Shaping a helical minibinder for a sea anemone caspase

A methionine on the face of a helix sits in the middle of this binding site, its flexible, greasy side chain flanked by small and polar neighbours. It belongs to caspase-8-like isoform X1 from Actinia tenebrosa, and the sequence used may cover just one domain of that protein.

Target sequence: MEGQTAMQSMKFQKLLSEIGRKIRPHDVEMFKYELRFKENIPSSLLDDIDSRERNSGLTFLKKLQKEGYLAEDNLELLKELLLAIERHDLLQELLKFEKKIKTSSDVEGAVARETEGGREKDNLDASLVL

Starting binder, 91 residues: ARRRRRRRRRREEEEEEAEEFAEEFLEELEEDDLEWLRKFLEDIADEDDPDDLVEALYDIFSPSFSSEQLKRFLYPLVMAILEKIRKLKRA

A model of the two together, with the target as the first chain:
């Protein structure tokens, strides 16, 4: 449990670093534009990110992570952003990683849905009870 | 089997688990992963301040760990990684 979690955390951070280094300043500008349409994202998140700064893609991803919008089990915002700006190459890397995590979580406990507060509509709910 | 001292055994098992965790992590750490860690630390932390390096590695792993896991497993892992990186920088 602990070893697989830590390796996955490091691999996740490595993935974010690799994606972030490929995020260009223009991509960051487009991310900021897309985020303005998200009502649950405070505009202050955008204010301290200068797209022209070196490593702005890394800074952007770290900001999302620190503010709780990006985690191993919550990639939805980043997927939407990468799709919206048409960086399908980066989206595919993210989707491949997400698939690996689901497979590992399946072995580890099959239920990483402890955040079931998020999807009870169709998938899941683990308490889907019905 | 009487479990009189099970509390002592549990603590020893937890310490052993943390050490095994760090060793397994380092053994499974590929060279390009270690190189990524080294560069990441150079980008984010003051190389002359060991506590800053520890904090930077903590930031990598803490989002995925609970507070209890941080106290038991993360610190031994971070220290082991730092030792390996220090050996690379001295070489």

All structures and binding outcomes described here came from computation, not experiment.

In the starting model that methionine, Met10, was surrounded by the binder's Phe25, Leu29, Asp33, Trp36, Leu37, Ile60 and Phe61. Binder phenylalanines also covered the target's Glu2 to Ala6, while Asp32 and Asp33 paired with target lysines. A script chose the changes, making each variant from the current lead, the best design up to that point.

F25V made the modelled interaction much weaker. Phe25, in the binder's first helix, had rested against the target's Ala6, Met7 and Met10; with valine there, no reliable bound arrangement emerged. Valine is hydrophobic too, but probably too short to span that patch.

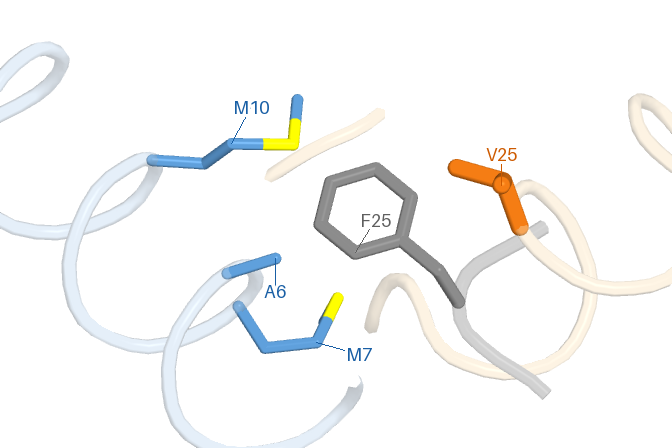
F25V beside the target's Ala6, Met7 and Met10, with the old side chain gray, the new one orange and target residues blue. Here and below, any dashes link polar atoms that lie close in one sampled model; only those that persist from model to model count as bonds in the text.

F73K and K87R, made together in the fourth helix, weakened the modelled interaction sharply. The binder's Phe73 had lain against the target's Glu2, whereas Lys87 had no consistent contact, and the variant could not be placed with confidence. Losing the ring is the likelier cause, even though lysine might seem to suit a glutamate, but neither change was tested alone.

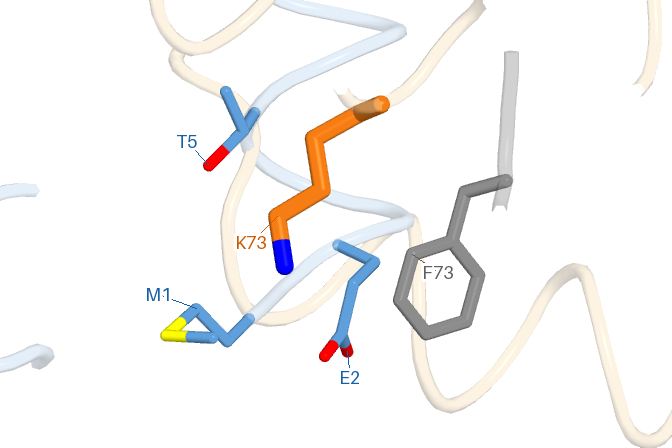
F73K, overlaid on the earlier pose, near the target's Met1, Glu2 and Thr5.

With E30R, the modelled interaction became far weaker. Glu30, in a binder loop, had only grazed the target's Lys11, and the arginine variant had no dependable docking. A positive charge near that lysine may be repelled, although so faint a contact hardly explains so large a loss.

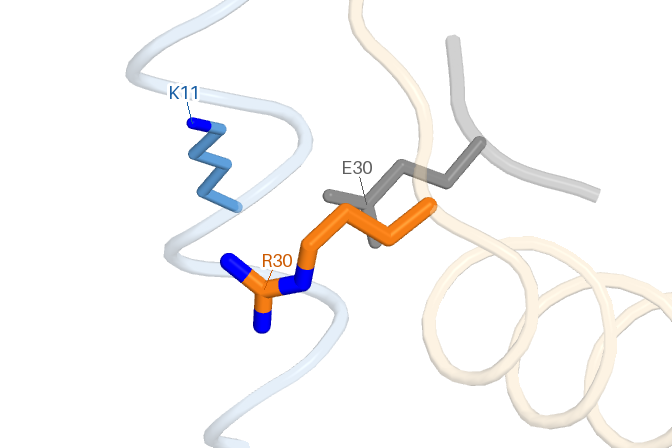
E30R next to the target's Lys11.

D33I also left the modelled interaction much weaker. From the binder's second helix, Asp33 had touched Met10 and formed salt bridges with the target's Lys11 and Lys14. Isoleucine might suit the methionine but cannot pair with lysines, which may be why no convincing complex formed.

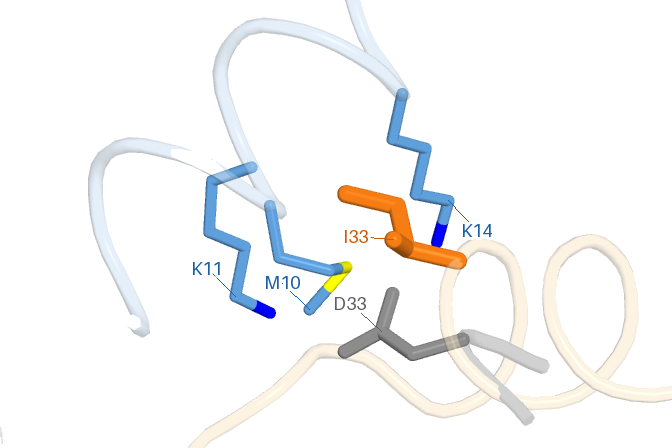
D33I, overlaid on the earlier pose, with the target's Met10, Lys11 and Lys14.

Combining I60S with F65M greatly weakened the modelled interaction. Ile60, in the binder's third helix, had met the target's Met10 and Gln13, and Phe65, in the following loop, had covered Thr5 and Ala6. The binder's position became uncertain. Serine gives up nonpolar bulk and methionine gives up a rigid ring, so either could be responsible.

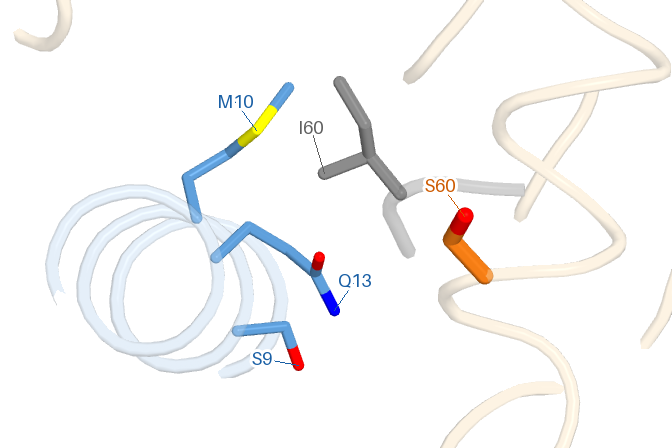
I60S near the target's Ser9, Met10 and Gln13.

W36F made the modelled interaction stronger. In the binder's second helix, phenylalanine lay against the same target residues as tryptophan had: Met10, Gln13, Lys14 and Ser17. Elsewhere, binder Ile44 reached the target's Lys62, and binder Ser64 gained a hydrogen bond to the backbone of Thr5. The smaller ring may have let the two proteins settle together more closely. This variant became the current lead.

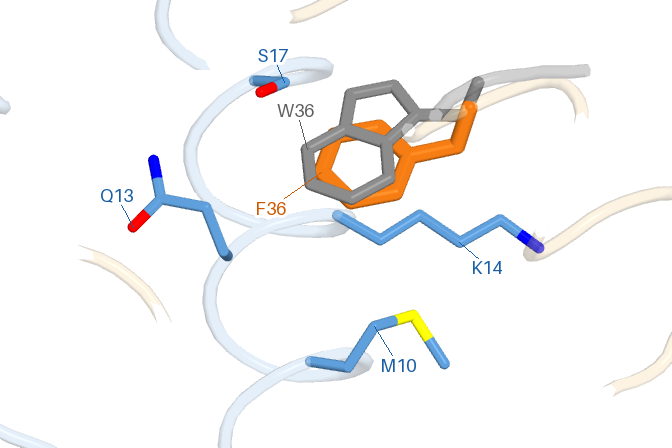
W36F among the target's Met10, Gln13, Lys14 and Ser17.

After F65I, the modelled interaction was far weaker. In the current lead, the binder's Phe65 had covered the target's Glu2 and Ala6, and isoleucine left no trustworthy placement. Hydrophobicity alone was evidently not enough; this shallow surface seems to suit a broad, flat ring.

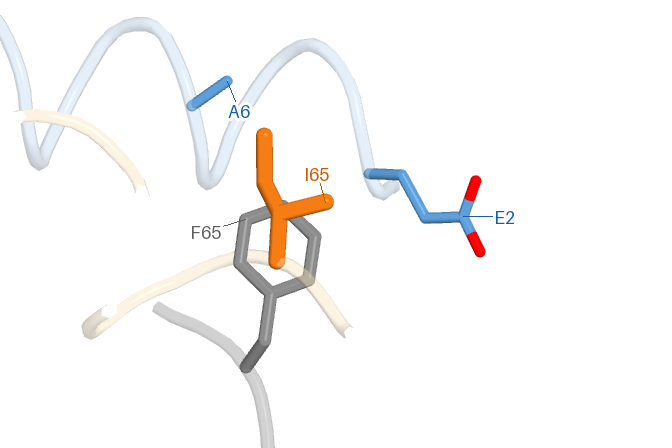
F65I beside the target's Glu2 and Ala6.

The pair E28K and F61D made the modelled interaction much weaker. Glu28, in the binder's first helix, had just brushed the target's Met7, while Phe61, in the third, had pressed against Ala6 and Met10. No clear binding arrangement remained. Putting a charged aspartate on that nonpolar patch is the more obvious cost, though the lysine may have contributed.

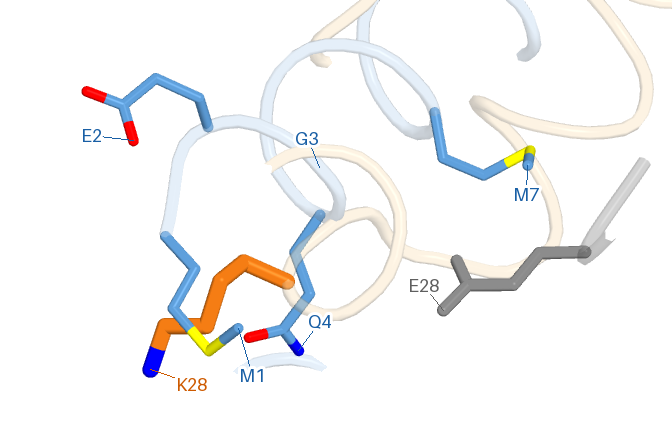
E28K, overlaid on the earlier pose, near the target's Met1, Glu2, Gly3, Gln4 and Met7.

I44F together with L70Q strengthened the modelled interaction. Phe44, in the binder's second helix, kept isoleucine's contacts with the target's Leu58 and Lys62, while position 70, in the fourth helix, had no regular target contact before or after. A close approach between like charges, binder Lys39 and target Arg21, also disappeared. The ring plausibly covers the leucine and the lysine's hydrocarbon stem better, but the credit cannot be divided. Both changes passed into the current lead.

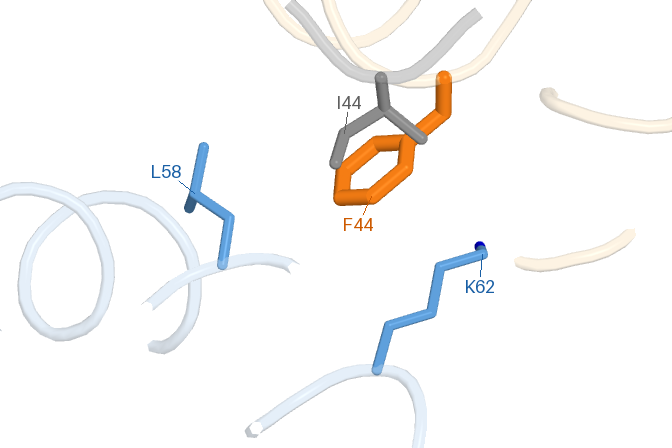
I44F against the target's Leu58 and Lys62.

D43S made the modelled interaction weaker. Asp43, in the binder's second helix, had formed a salt bridge with the target's Arg21 and a hydrogen bond with Asn55; serine kept only a hydrogen bond to Arg21. Binder Glu30 gained a salt bridge with Lys11, but that apparently did not make up for losing the charged partner of the arginine. Aspartate stayed.

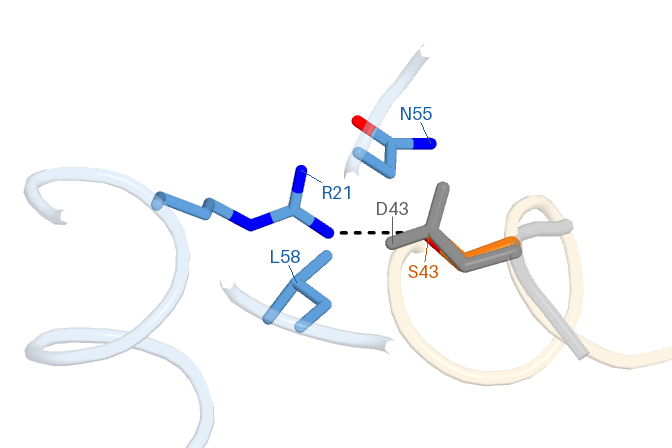
D43S with the target's Arg21, Asn55 and Leu58.

E28Q left the modelled interaction essentially unchanged. Like glutamate, glutamine only skimmed the target's Met7, although neighbouring binder Leu29 picked up a contact with Met10. The negative charge at this edge position seemed dispensable, and the current lead stayed as it was.

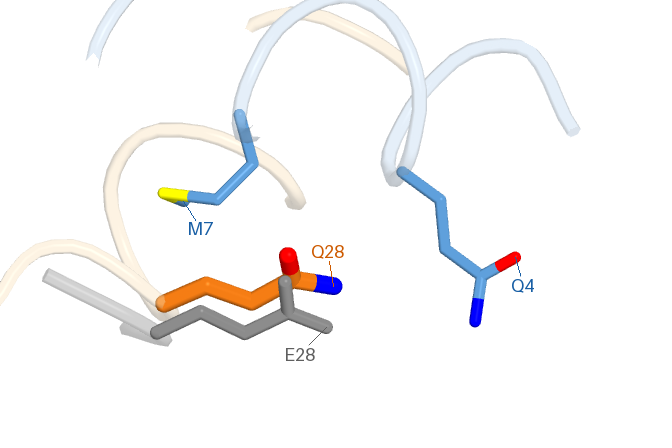
E28Q near the target's Gln4 and Met7.

When E28D was combined with F36S, the modelled interaction grew far weaker. Binder Glu28 had been marginal at Met7, but Phe36 had covered the target's Met10, Gln13, Lys14 and Ser17. The variant found no settled place on the target. Serine probably left a gap in the middle of the interface, though its effect was not separated from that of the aspartate.

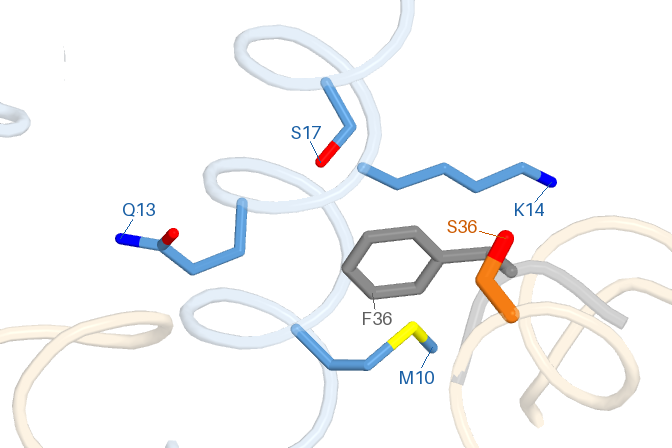
F36S, overlaid on the earlier pose, with the target's Met10, Gln13, Lys14 and Ser17.

F36Y weakened the modelled interaction greatly. Tyrosine still touched the target's Met10, Gln13, Lys14 and Ser17, while the target's Ser9 lost its hydrogen bond with binder Ser64 and gained a backbone hydrogen bond involving Ile60. These small shifts do not explain the size of the drop. Since the larger tryptophan had been tolerated, bulk alone is an unlikely cause; the hydroxyl at the ring's tip may have been poorly accommodated.

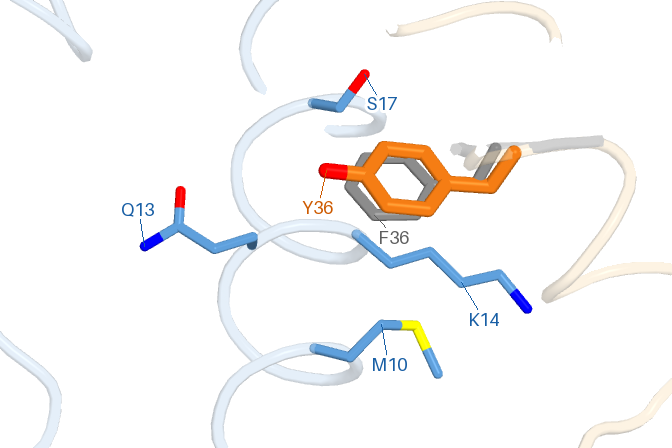
F36Y among the target's Met10, Gln13, Lys14 and Ser17.

E28Q and L37F together gave a stronger modelled interaction. Phe37, in the binder's second helix, took over leucine's contact with the target's Met10, and Gln28 now rested properly on Met7. Binder Phe25 and Leu29 gained contacts with Met10, and Ser64 a hydrogen bond to the target's Glu72. In exchange, Leu29 left Met7, and salt bridges from binder Asp33 to Lys11 and from binder Asp59 to Lys62 were lost. Because E28Q alone had been neutral, L37F probably drove the gain by enclosing Met10 more fully, perhaps with help from the glutamine. Both joined the current lead.

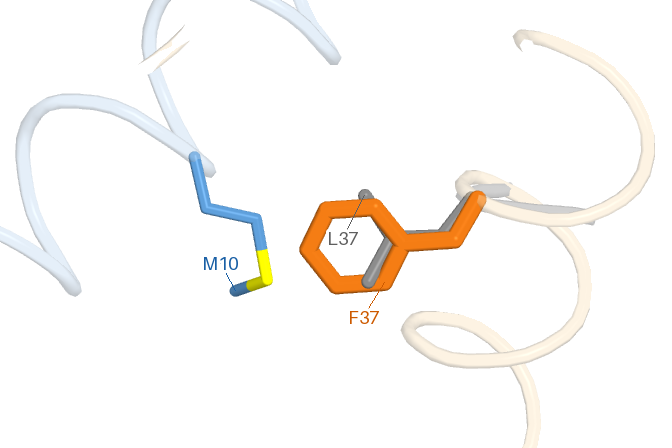
L37F against the target's Met10, with the old binder overlaid on the new pose.

R6K with L29R made the modelled interaction much weaker. Arg6, in the binder's first helix, had no lasting target contact, whereas Leu29, in the loop after it, had leaned on Met10. The variant yielded no credible complex. Bringing a charge into the methionine's nonpolar surroundings is the likelier explanation, though neither change was isolated.

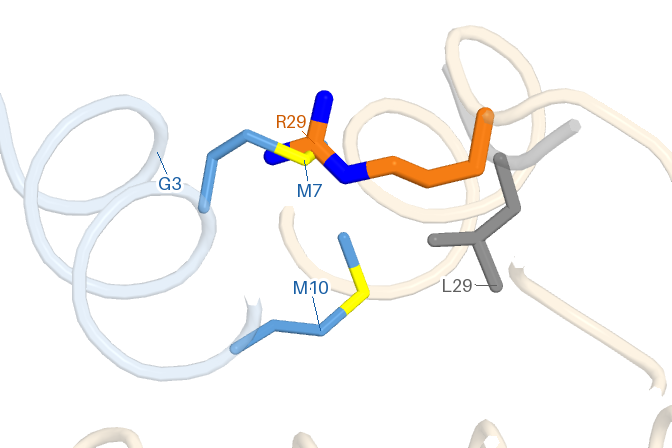
L29R, overlaid on the earlier pose, near the target's Gly3, Met7 and Met10.

With F40Y, the modelled interaction stayed about the same. Phe40, in the binder's second helix, had lain against the target's Gln13; tyrosine instead formed a hydrogen bond with Lys62. One contact seems to have been traded for another of similar worth, and phenylalanine was retained.

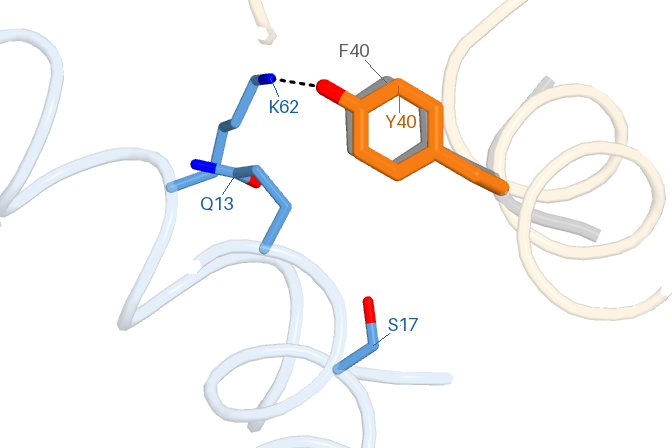
F40Y with the target's Gln13, Ser17 and Lys62.

The best design overall carried E28Q, W36F, L37F, I44F and L70Q. Its modelled interaction was far stronger than that of the starting binder, and its interface was predicted with confidence.

Final binder: ARRRRRRRRRREEEEEEAEEFAEEFLEQLEEDDLEFFRKFLEDFADEDDPDDLVEALYDIFSPSFSSEQQKRFLYPLVMAILEKIRKLKRA

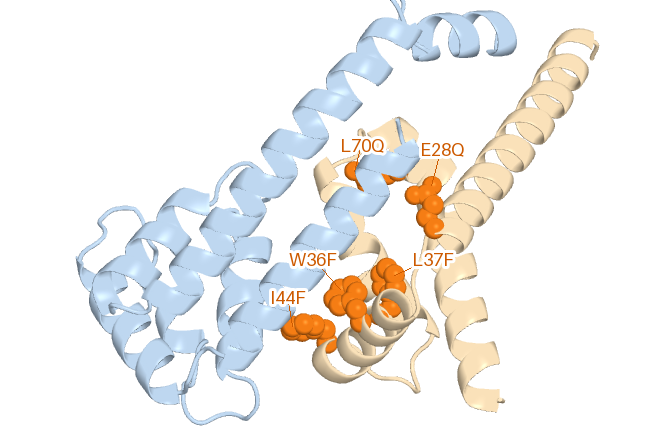
The whole final complex, with the target pale blue, the binder pale orange and side chains that differ from the start shown as orange spheres.

For this target, the predictions favor a nonpolar enclosure around Met10, built from binder Phe25, Leu29, Phe36 and Phe37, with Ile60 and Phe40 against nearby Gln13. They favor flat rings over the target's Glu2 to Ala6, where Phe65 has the most direct support and Phe21, Phe61 and Phe73 also lie, and probably a ring at position 44 over Leu58 and Lys62. Around the rim, they favor acidic side chains facing the target's basic ones: Asp32 and Asp33 at Lys14, Asp43 at Arg21 and Glu30 near Lys11. Position 28 accepted glutamate or glutamine, and position 40 phenylalanine or tyrosine. The predictions argue against branched aliphatic residues in place of the rings at 25 and 65, tyrosine at 36, and removing or reversing the negative charges at 30, 33 and 43. On the less certain evidence of paired changes, they also discourage charged or small polar residues at 29, 36, 60, 61 and 73.